# Side-chain substitutions in a minibinder against RimI

A surface that sets exposed aromatic rings beside positively charged side chains asks two things of a binder: nonpolar cover for the rings and polar partners for the charges. The site studied here, on the ribosomal protein S18 acetylase RimI from Methanosarcinales, posed this problem. All structures and binding effects were predicted computationally, and none was measured.

Target sequence: MEIREGLPDDLGRLIDFMELVDHEFVPPLSLRPGGIYDRVSGTLAKVDSNFLIGESNGRVVGAVGYRKNWNGTEEVMGEAYISFIAVHPGYRGQNIARLLDRALAKKLWSDWMTHVNVTTWSTNPGAYRMYQQLGYVVSKTLEDHRGPGVDTIYFRKSFK

Starting minibinder: GVTEEELEKLKSEIIDFMLDAFEEFVEKNKDEKKIKKFQKKQGKYYLKFAKLFIKAFKKVKKGENGEEVENLAKQILELYKEAQKELN

Predicted complex (target, then binder):
């Protein structure tokens, strides 16, 4: 697997990848404001944002979307945010999420970022455990933010 | 003198070392309190590296890559040796 920066020509492939995993998100990405198209196109077009794309034999096997100087709720210089992370269902169990997180950390450290933030939801214990194992710690919880009984959990990793 | 390319290679090497050290620590220690403590210790080195590298790169990009940049590179290498002892 090779990991590289996203390019404008990756729009279609990234949309297809998000559609593949859409049902796994709460709420599904397709049902969020602007849908999958605006999420991918916006990330590729905005200053200080992009994707890192994991590829194997020409196939997207995982991707992480990020935005620098944004913590998920407000602009904060030196903090970054993971807007999307997923692994192709057929390629799970190969530590691809860990490799994407490491590749992102290297980029963010090279840009002298001090923190990275990510969210998951309270009914996703797998992601919760994964972020803990990657060195993230819970920073805040928004009750019922994704629907009744489904909280948004913010994780934060410090580089400093 | 020290070139921009040489500084970039050194920065990349140090960042890889720091990431490897953290990953190895987390692999061996699942306790959140211990992870936070290690991150804090590592973070002090990260901030010191950032200060030195930002200063060195600024000077090299201005064409001021003489004695002052060499002294900054020496400080970076000494800090790297210390980090290798303390983090691994």
């Amino acid at each position: 697997m090779e990991i590289r920066e996203g390019l404008p020509d990756d729009l279609g492939r990234l949309i297809d990848f998000m559609e593949l995993v859409d049902h796994e998100f709460v709420p599904p990405l397709s049902l969020r404001p602007g849908g999958i198209y605006d999420r991918v196109s916006g990330t590729l077009a905005k200053v200080d944002s992009n994707f890192l794309i994991g590829e194997s034999n020409g196939r997207v096997v995982g991707a992480v979307g990020y935005r620098k100087n944004w913590n998920g709720t407000e602009e904060v210089m030196g903090e970054a945010y993971i807007s999307f992370i997923a692994v192709h269902p057929g390629y799970r169990g190969q530590n691809i999420a860990r490799l994407l997180d490491r590749a992102l950390a290297k980029k963010l450290w090279s840009d002298w970022m001090t923190h990275v933030n990510v969210t998951t939801w309270s009914t996703n214990p797998g992601a919760y455990r994964m972020y803990q194992q990657l060195g993230y710690v819970v920073s805040k919880t928004l009750e019922d933010h994704r629907g009744p009984g489904v909280d948004t959990i913010y994780f934060r990793k410090s580089f400093k | 003198g020290v070139t921009e390319e040489e500084l970039e290679k050194l920065k990349s090497e140090i960042i890889d070392f720091m990431l490897d050290a953290f990953e190895e620590f987390v692999e061996k220690n699942k306790d959140e309190k211990k992870i936070k403590k290690f991150q804090k210790k590592q973070g002090k080195y990260y901030l010191k590296f950032a200060k030195l590298f930002i200063k060195a790169f600024k000077k090299v990009k201005k064409g001021e890559n003489g004695e002052e940049v060499e002294n900054l590179a020496k400080q970076i290498l000494e800090l790297y040796k210390e980090a290798q002892k303390e983090l691994n």

The 88-residue binder met the target with its first two helices. Acidic residues on helix 1 faced the target's R102 and K106, while residues from both helices covered the target's W109 and W112. Each mutant was made from the running best and compared with it. Below, all residues numbered above 88 belong to the target.

## V26N/F49L

The binder's V26, on helix 1, grazed target Q133, and F49, on helix 2, grazed W112. Replacing both was predicted to be harmless but brought no gain, so the starting design was retained. N26 formed a hydrogen bond to the Q133 backbone, L49 had no lasting contact, and binder L19 left W109. These gains and losses may have cancelled.

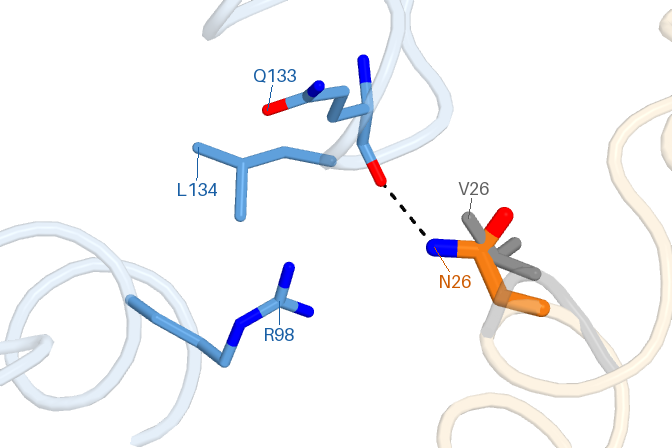
V26N is shown near R98, Q133 and L134, with the old side chain gray, the new one orange and target residues blue. Only one of the repeated predictions is pictured each time, with dashes for its possible hydrogen bonds; the text goes by what most predictions agree on, which may be fewer bonds.

## E32Q/K61A

On helix 2, E32 rested against target V137, whereas K61 had no regular partner on the target. The mutant scored above the starting design and became the running best. Q32 lay against Q132 and hydrogen-bonded to its backbone, although binder L19 and K36 lost their respective contacts with W109 and V137. The amide, which can donate a hydrogen bond, plausibly helped, but its effect was not separated from that of K61A.

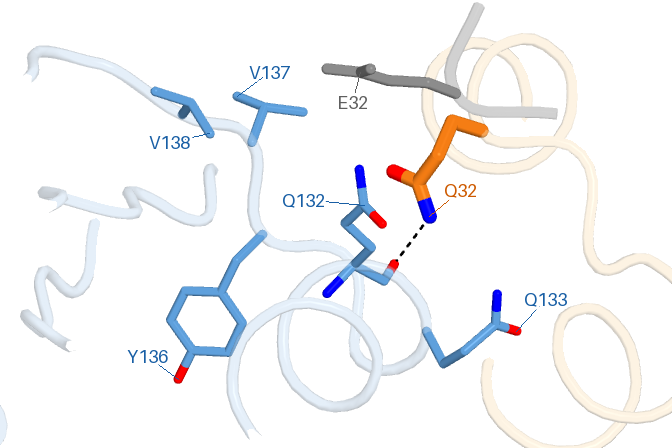
E32Q is shown with target Q132, Q133, Y136, V137 and V138.

## Q39M/F49L

Q39, on helix 2, hydrogen-bonded to the backbone of target G135, and F49 lay at the edge of W112. This pair scored far below the running best, and the binder could not be placed reliably. Methionine cannot reproduce the amide's hydrogen bonding, and F49L had been tolerated alongside V26N, so suspicion fell on Q39M, though it was not tested alone.

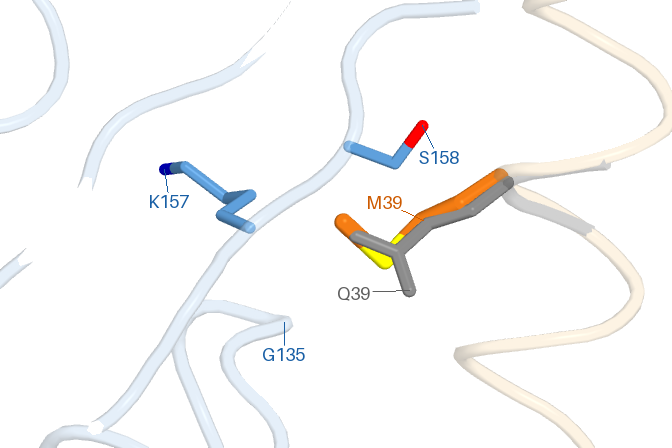
Q39M is overlaid on the earlier design's pose, beside target G135, K157 and S158.

## G43E

G43, on helix 2, only brushed target F159 and K160. Glutamate here was predicted to be very harmful. E43 did form a salt bridge with K160, but contacts shifted elsewhere: binder F22 left L134, Q42 left W109, and Q32 lost its bond to Q132. Making room for a side chain probably disturbed the fit by more than the charge pair could repay.

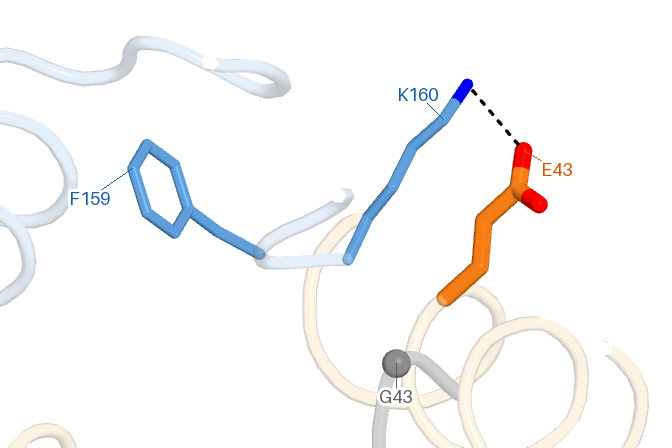
G43E is shown beside target F159 and K160.

## D16S/F22V

On helix 1, D16 formed salt bridges with target R102 and K106, and F22 leaned on L134. The double mutant fell far below the running best. S16 offered only a hydrogen bond to K106, and V22 made no stable contact. The lost charge pairing, the lost aromatic reach, or both could account for the result.

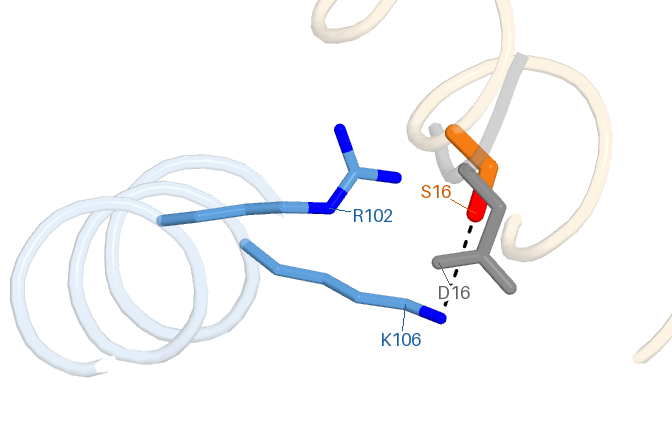
D16S appears with target R102 and K106.

## S12D/V26K

Also on helix 1, S12 hydrogen-bonded to target K106, while V26 lightly touched Q133. Together, these substitutions were predicted to be strongly harmful. D12 scarcely reached K106, K26 found no steady partner, and binder F22, E23 and Q32 each lost some contact. This mutant alone could not show which substitution was responsible.

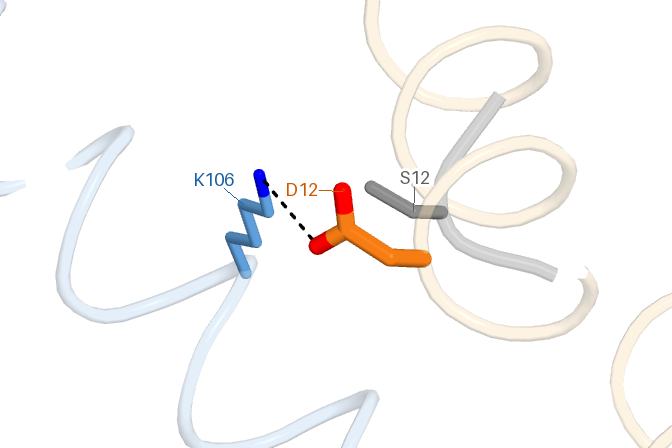
S12D is drawn beside target K106.

## S12D

The serine that bonded to target K106 was next replaced on its own. This mutant scored about level with the running best and was not kept. D12 skimmed K106 and S110, and binder D16 no longer lay against K106, so a nearby acid did not guarantee a salt bridge. The comparison implicated V26K in the preceding loss, perhaps because lysine was unwelcome near an already basic surface.

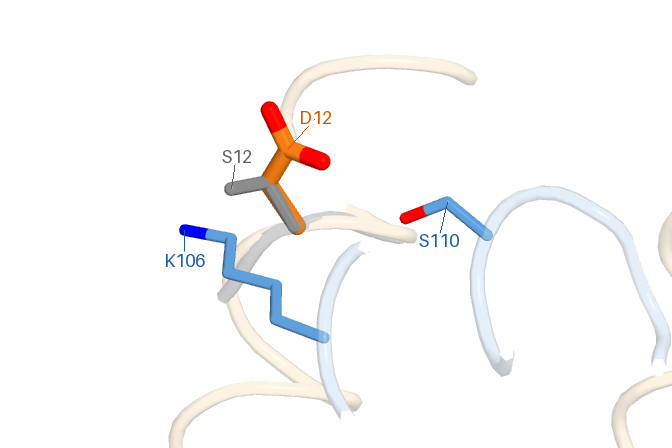
S12D is drawn with target K106 and S110.

## G43K

Lysine was placed at G43, the helix 2 glycine lying just within reach of target F159 and K160. The mutant scored far below the running best, and no dependable bound arrangement emerged. Repulsion from K160 was possible, but since glutamate had also fared badly, limited space was the simpler explanation.

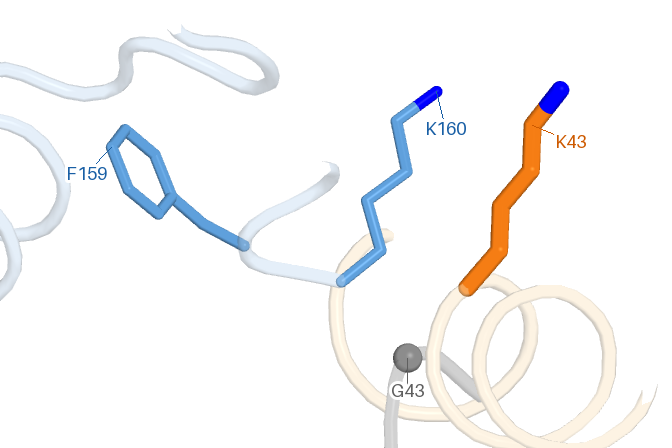
G43K is shown near target F159 and K160.

## K11E/Q39L

K11, on helix 1, bonded to the backbone of target S110 and lay along S110 and W112, while Q39 bonded to the G135 backbone. Changing both was predicted to be very harmful, and the binder's position became uncertain. Each substitution removed a side-chain hydrogen-bond donor. The result echoed Q39M/F49L, although K11E may have contributed as well.

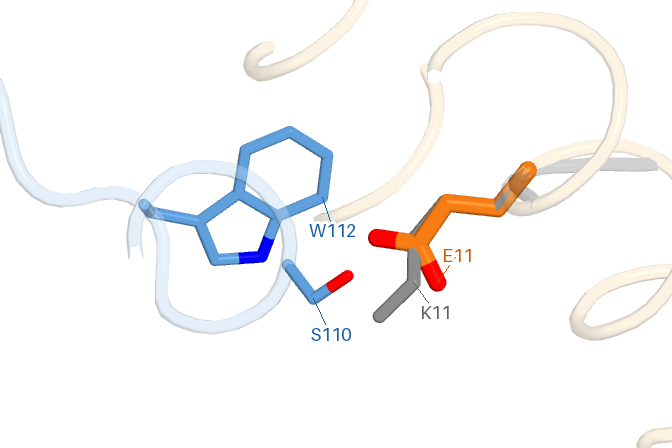
K11E is superimposed on the earlier design's pose, next to target S110 and W112.

## I35T/Y46M

On helix 2, I35 made glancing contact with target Q132, Q133 and G135. Y46 nestled among W109, W112, F159 and K160 and bonded to the M113 backbone. The mutant scored far below the running best and gave no trustworthy model of the complex. Losing a ring amid the target's aromatic residues seemed the likelier cause, but I35T could not be excluded.

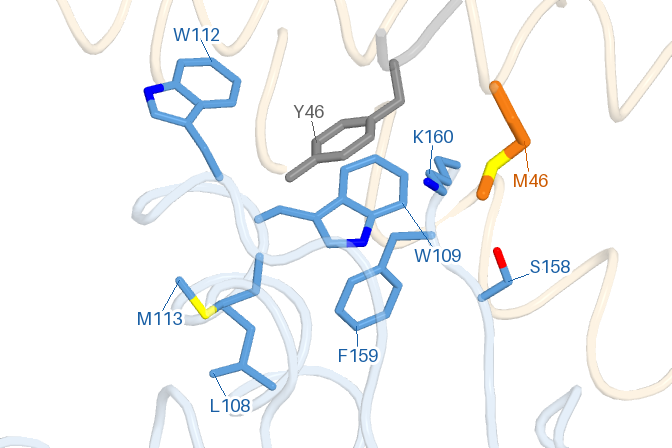
Y46M is laid onto the earlier design's pose among target L108, W109, W112, M113, S158, F159 and K160.

## Y46H

The same tyrosine, with its aromatic neighbours and its bond to target M113, was exchanged for histidine. This substitution was predicted to be helpful and joined E32Q/K61A in the running best.

H46 kept the contacts with W109, W112 and F159 and the bond to M113, but left K160. Elsewhere, binder L19 reached A105, F22 moved from L134 to K157, and V26 met G135, while Q32 lost its bond to Q132. A smaller ring that could still hydrogen-bond may have let the helices settle more favorably.

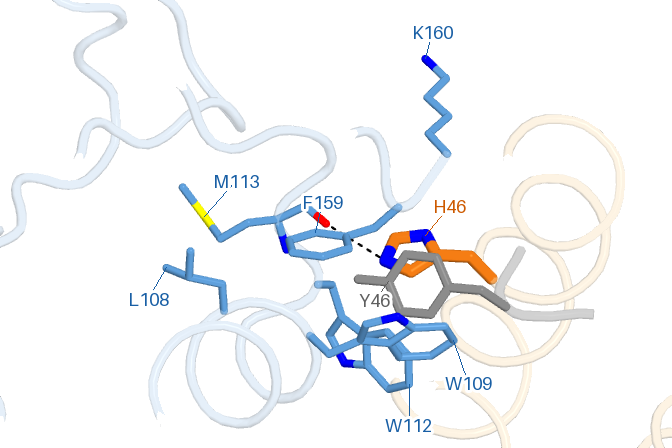
Y46H is shown among target L108, W109, W112, M113, F159 and K160.

## G43Y

In the new running best, G43 still made only faint contact with target F159 and K160. With tyrosine there, the design scored far lower and could not be positioned with confidence. Acidic, basic and aromatic replacements had now all been costly, suggesting that helix 2 needed the close approach that glycine allowed.

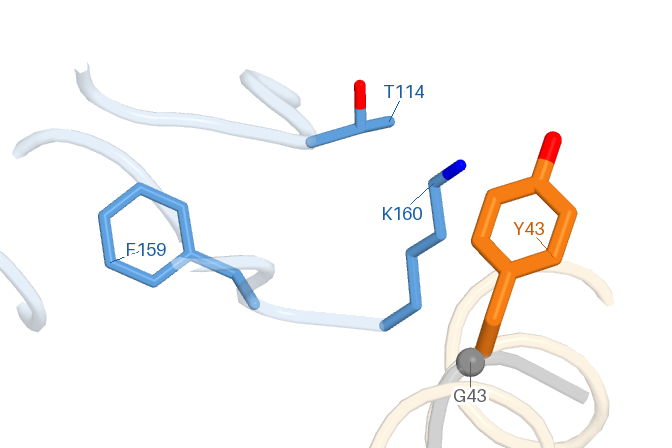
G43Y appears with target T114, F159 and K160.

## Q42D

The neighbouring Q42 touched target F159 only marginally. Aspartate at this position was predicted to be highly harmful. D42 remained equally marginal, but binder H46 and F49 both lost W112, F49 met W109 instead, and the H46 hydrogen bond moved from M113 to F159. The short, charged side chain may have acted indirectly, by unsettling the cover over W112.

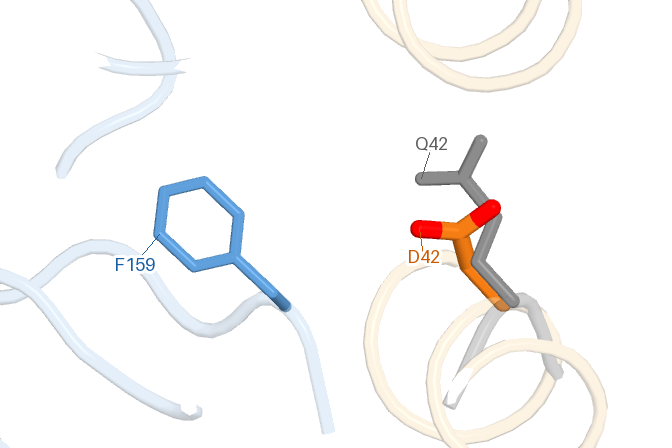
Q42D is shown beside target F159.

## F53Y/I54V

Farther along helix 2, F53 and I54 both pressed against target W112. Their joint replacement scored far below the running best. Y53 stayed on the tryptophan, but V54 hardly reached it and binder F49 lost it, while H46 again switched its bond to F159. Thinner nonpolar cover over W112 was a plausible cause, although the added hydroxyl and the shortened side chain were not assessed separately.

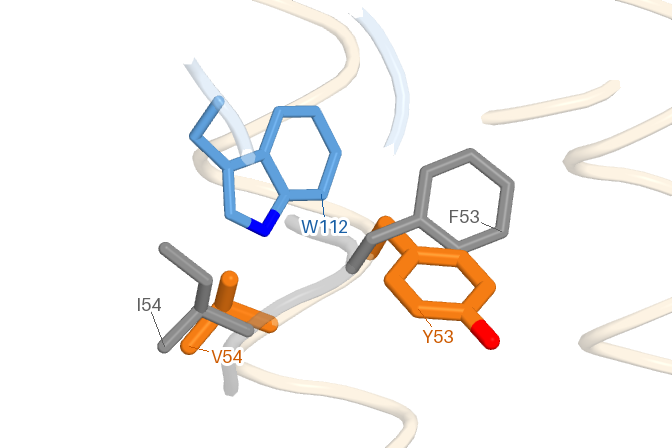
F53Y and I54V are shown with target W112.

## I15A/L87F

I15, on helix 1, sat against target K106, W109 and S110, whereas L87, on helix 3, had no persistent target contact. The mutant scored above the running best, and both substitutions were carried forward.

A15 retained K106 and W109, binder I14 reached W109, and D16 gained a backbone hydrogen bond with R102. H46 bonded to the backbone of W109 in place of M113. Alanine may have allowed helix 1 to draw closer, but F87, though it did not engage the target, could have acted through the binder's own fold.

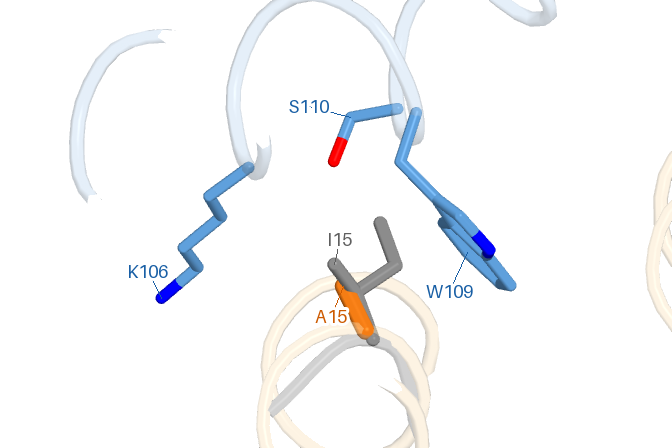
I15A is drawn with target K106, W109 and S110.

## L19F

L19, on helix 1, lay across target R102, A105 and K106. Enlarging it to phenylalanine was predicted to be very harmful. The ring reached W109 and F159 but gave up R102, and binder M18 lost its contact with W109. The extra bulk probably intruded on a tryptophan that was already well covered.

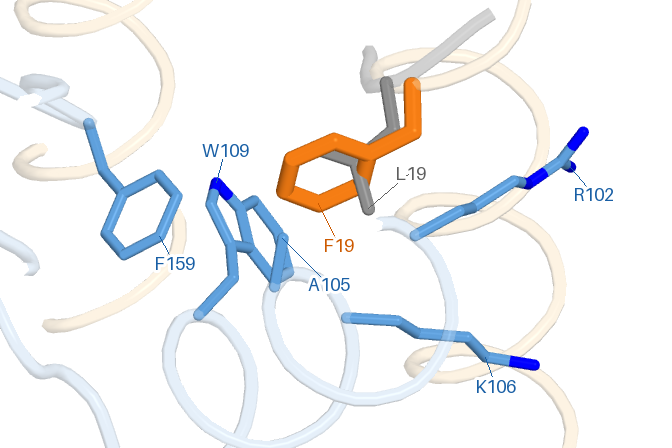
L19F is shown among target R102, A105, K106, W109 and F159.

## A15I/F22D

On helix 1, A15 contacted target K106 and W109, and F22 rested on G135 and K157. This mutant scored below the running best and was set aside. The restored I15 regained S110, but binder I14 left W109, H46 lost its bond to that residue, and D22 had no steady partner. Renewed crowding at position 15 and loss of the ring at position 22 were both credible causes.

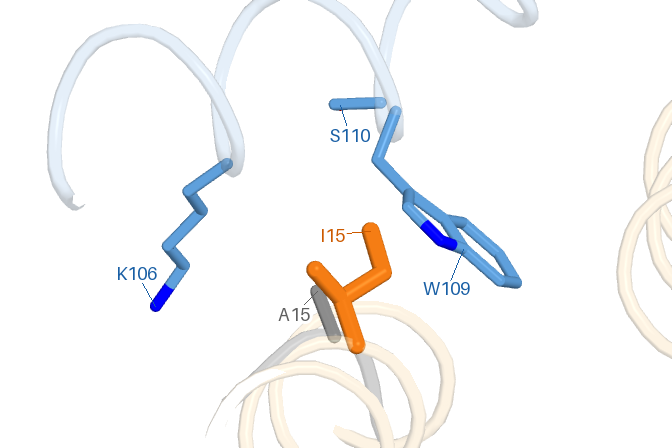
A15I appears beside target K106, W109 and S110.

## E32Q/K61A/Y46H/I15A/L87F

The best design overall combined these substitutions. It scored far above the starting design, and its interface was predicted with confidence.

Final sequence: GVTEEELEKLKSEIADFMLDAFEEFVEKNKDQKKIKKFQKKQGKYHLKFAKLFIKAFKKVAKGENGEEVENLAKQILELYKEAQKEFN

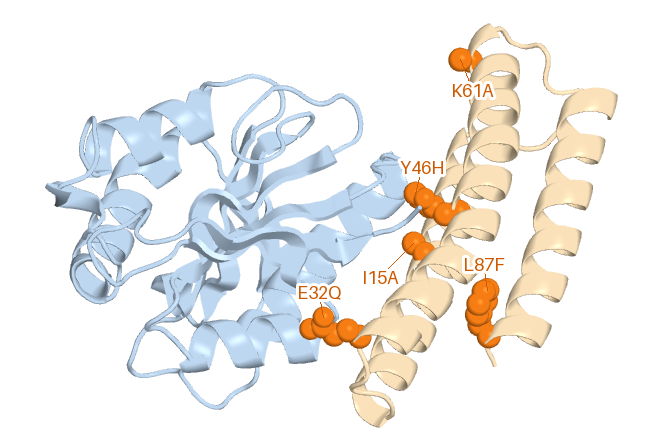
The whole final complex is shown with the target pale blue, the binder pale orange and the side chains that differ from the start as orange spheres.

## What the target wanted from a binder

The predictions favored close, uncrowded cover of the target's W109, W112 and F159. At binder position 46, a compact ring able to hydrogen-bond to backbone did best, with histidine above tyrosine. Nonpolar F49, A50, F53 and I54 surrounded W112, while I14, A15 and M18 covered W109. Alanine at position 15 was favored in combination with L87F, and leucine was preferred to phenylalanine at position 19.

Around this core, the favored design paired acidic D16, D20 and E23 with target R102, and D16 also with K106. It kept K11 bonded to the S110 backbone, an aromatic ring at position 22 and glutamines at positions 32 and 39, although the evidence at positions 11, 16, 22, 32 and 39 came only from double mutants.

The predictions argued against replacing G43, placing aspartate at position 42, thinning the cover over W112 and, probably, placing lysine at position 26. A new salt bridge or hydrogen bond was not enough to improve predicted binding when the surrounding fit suffered.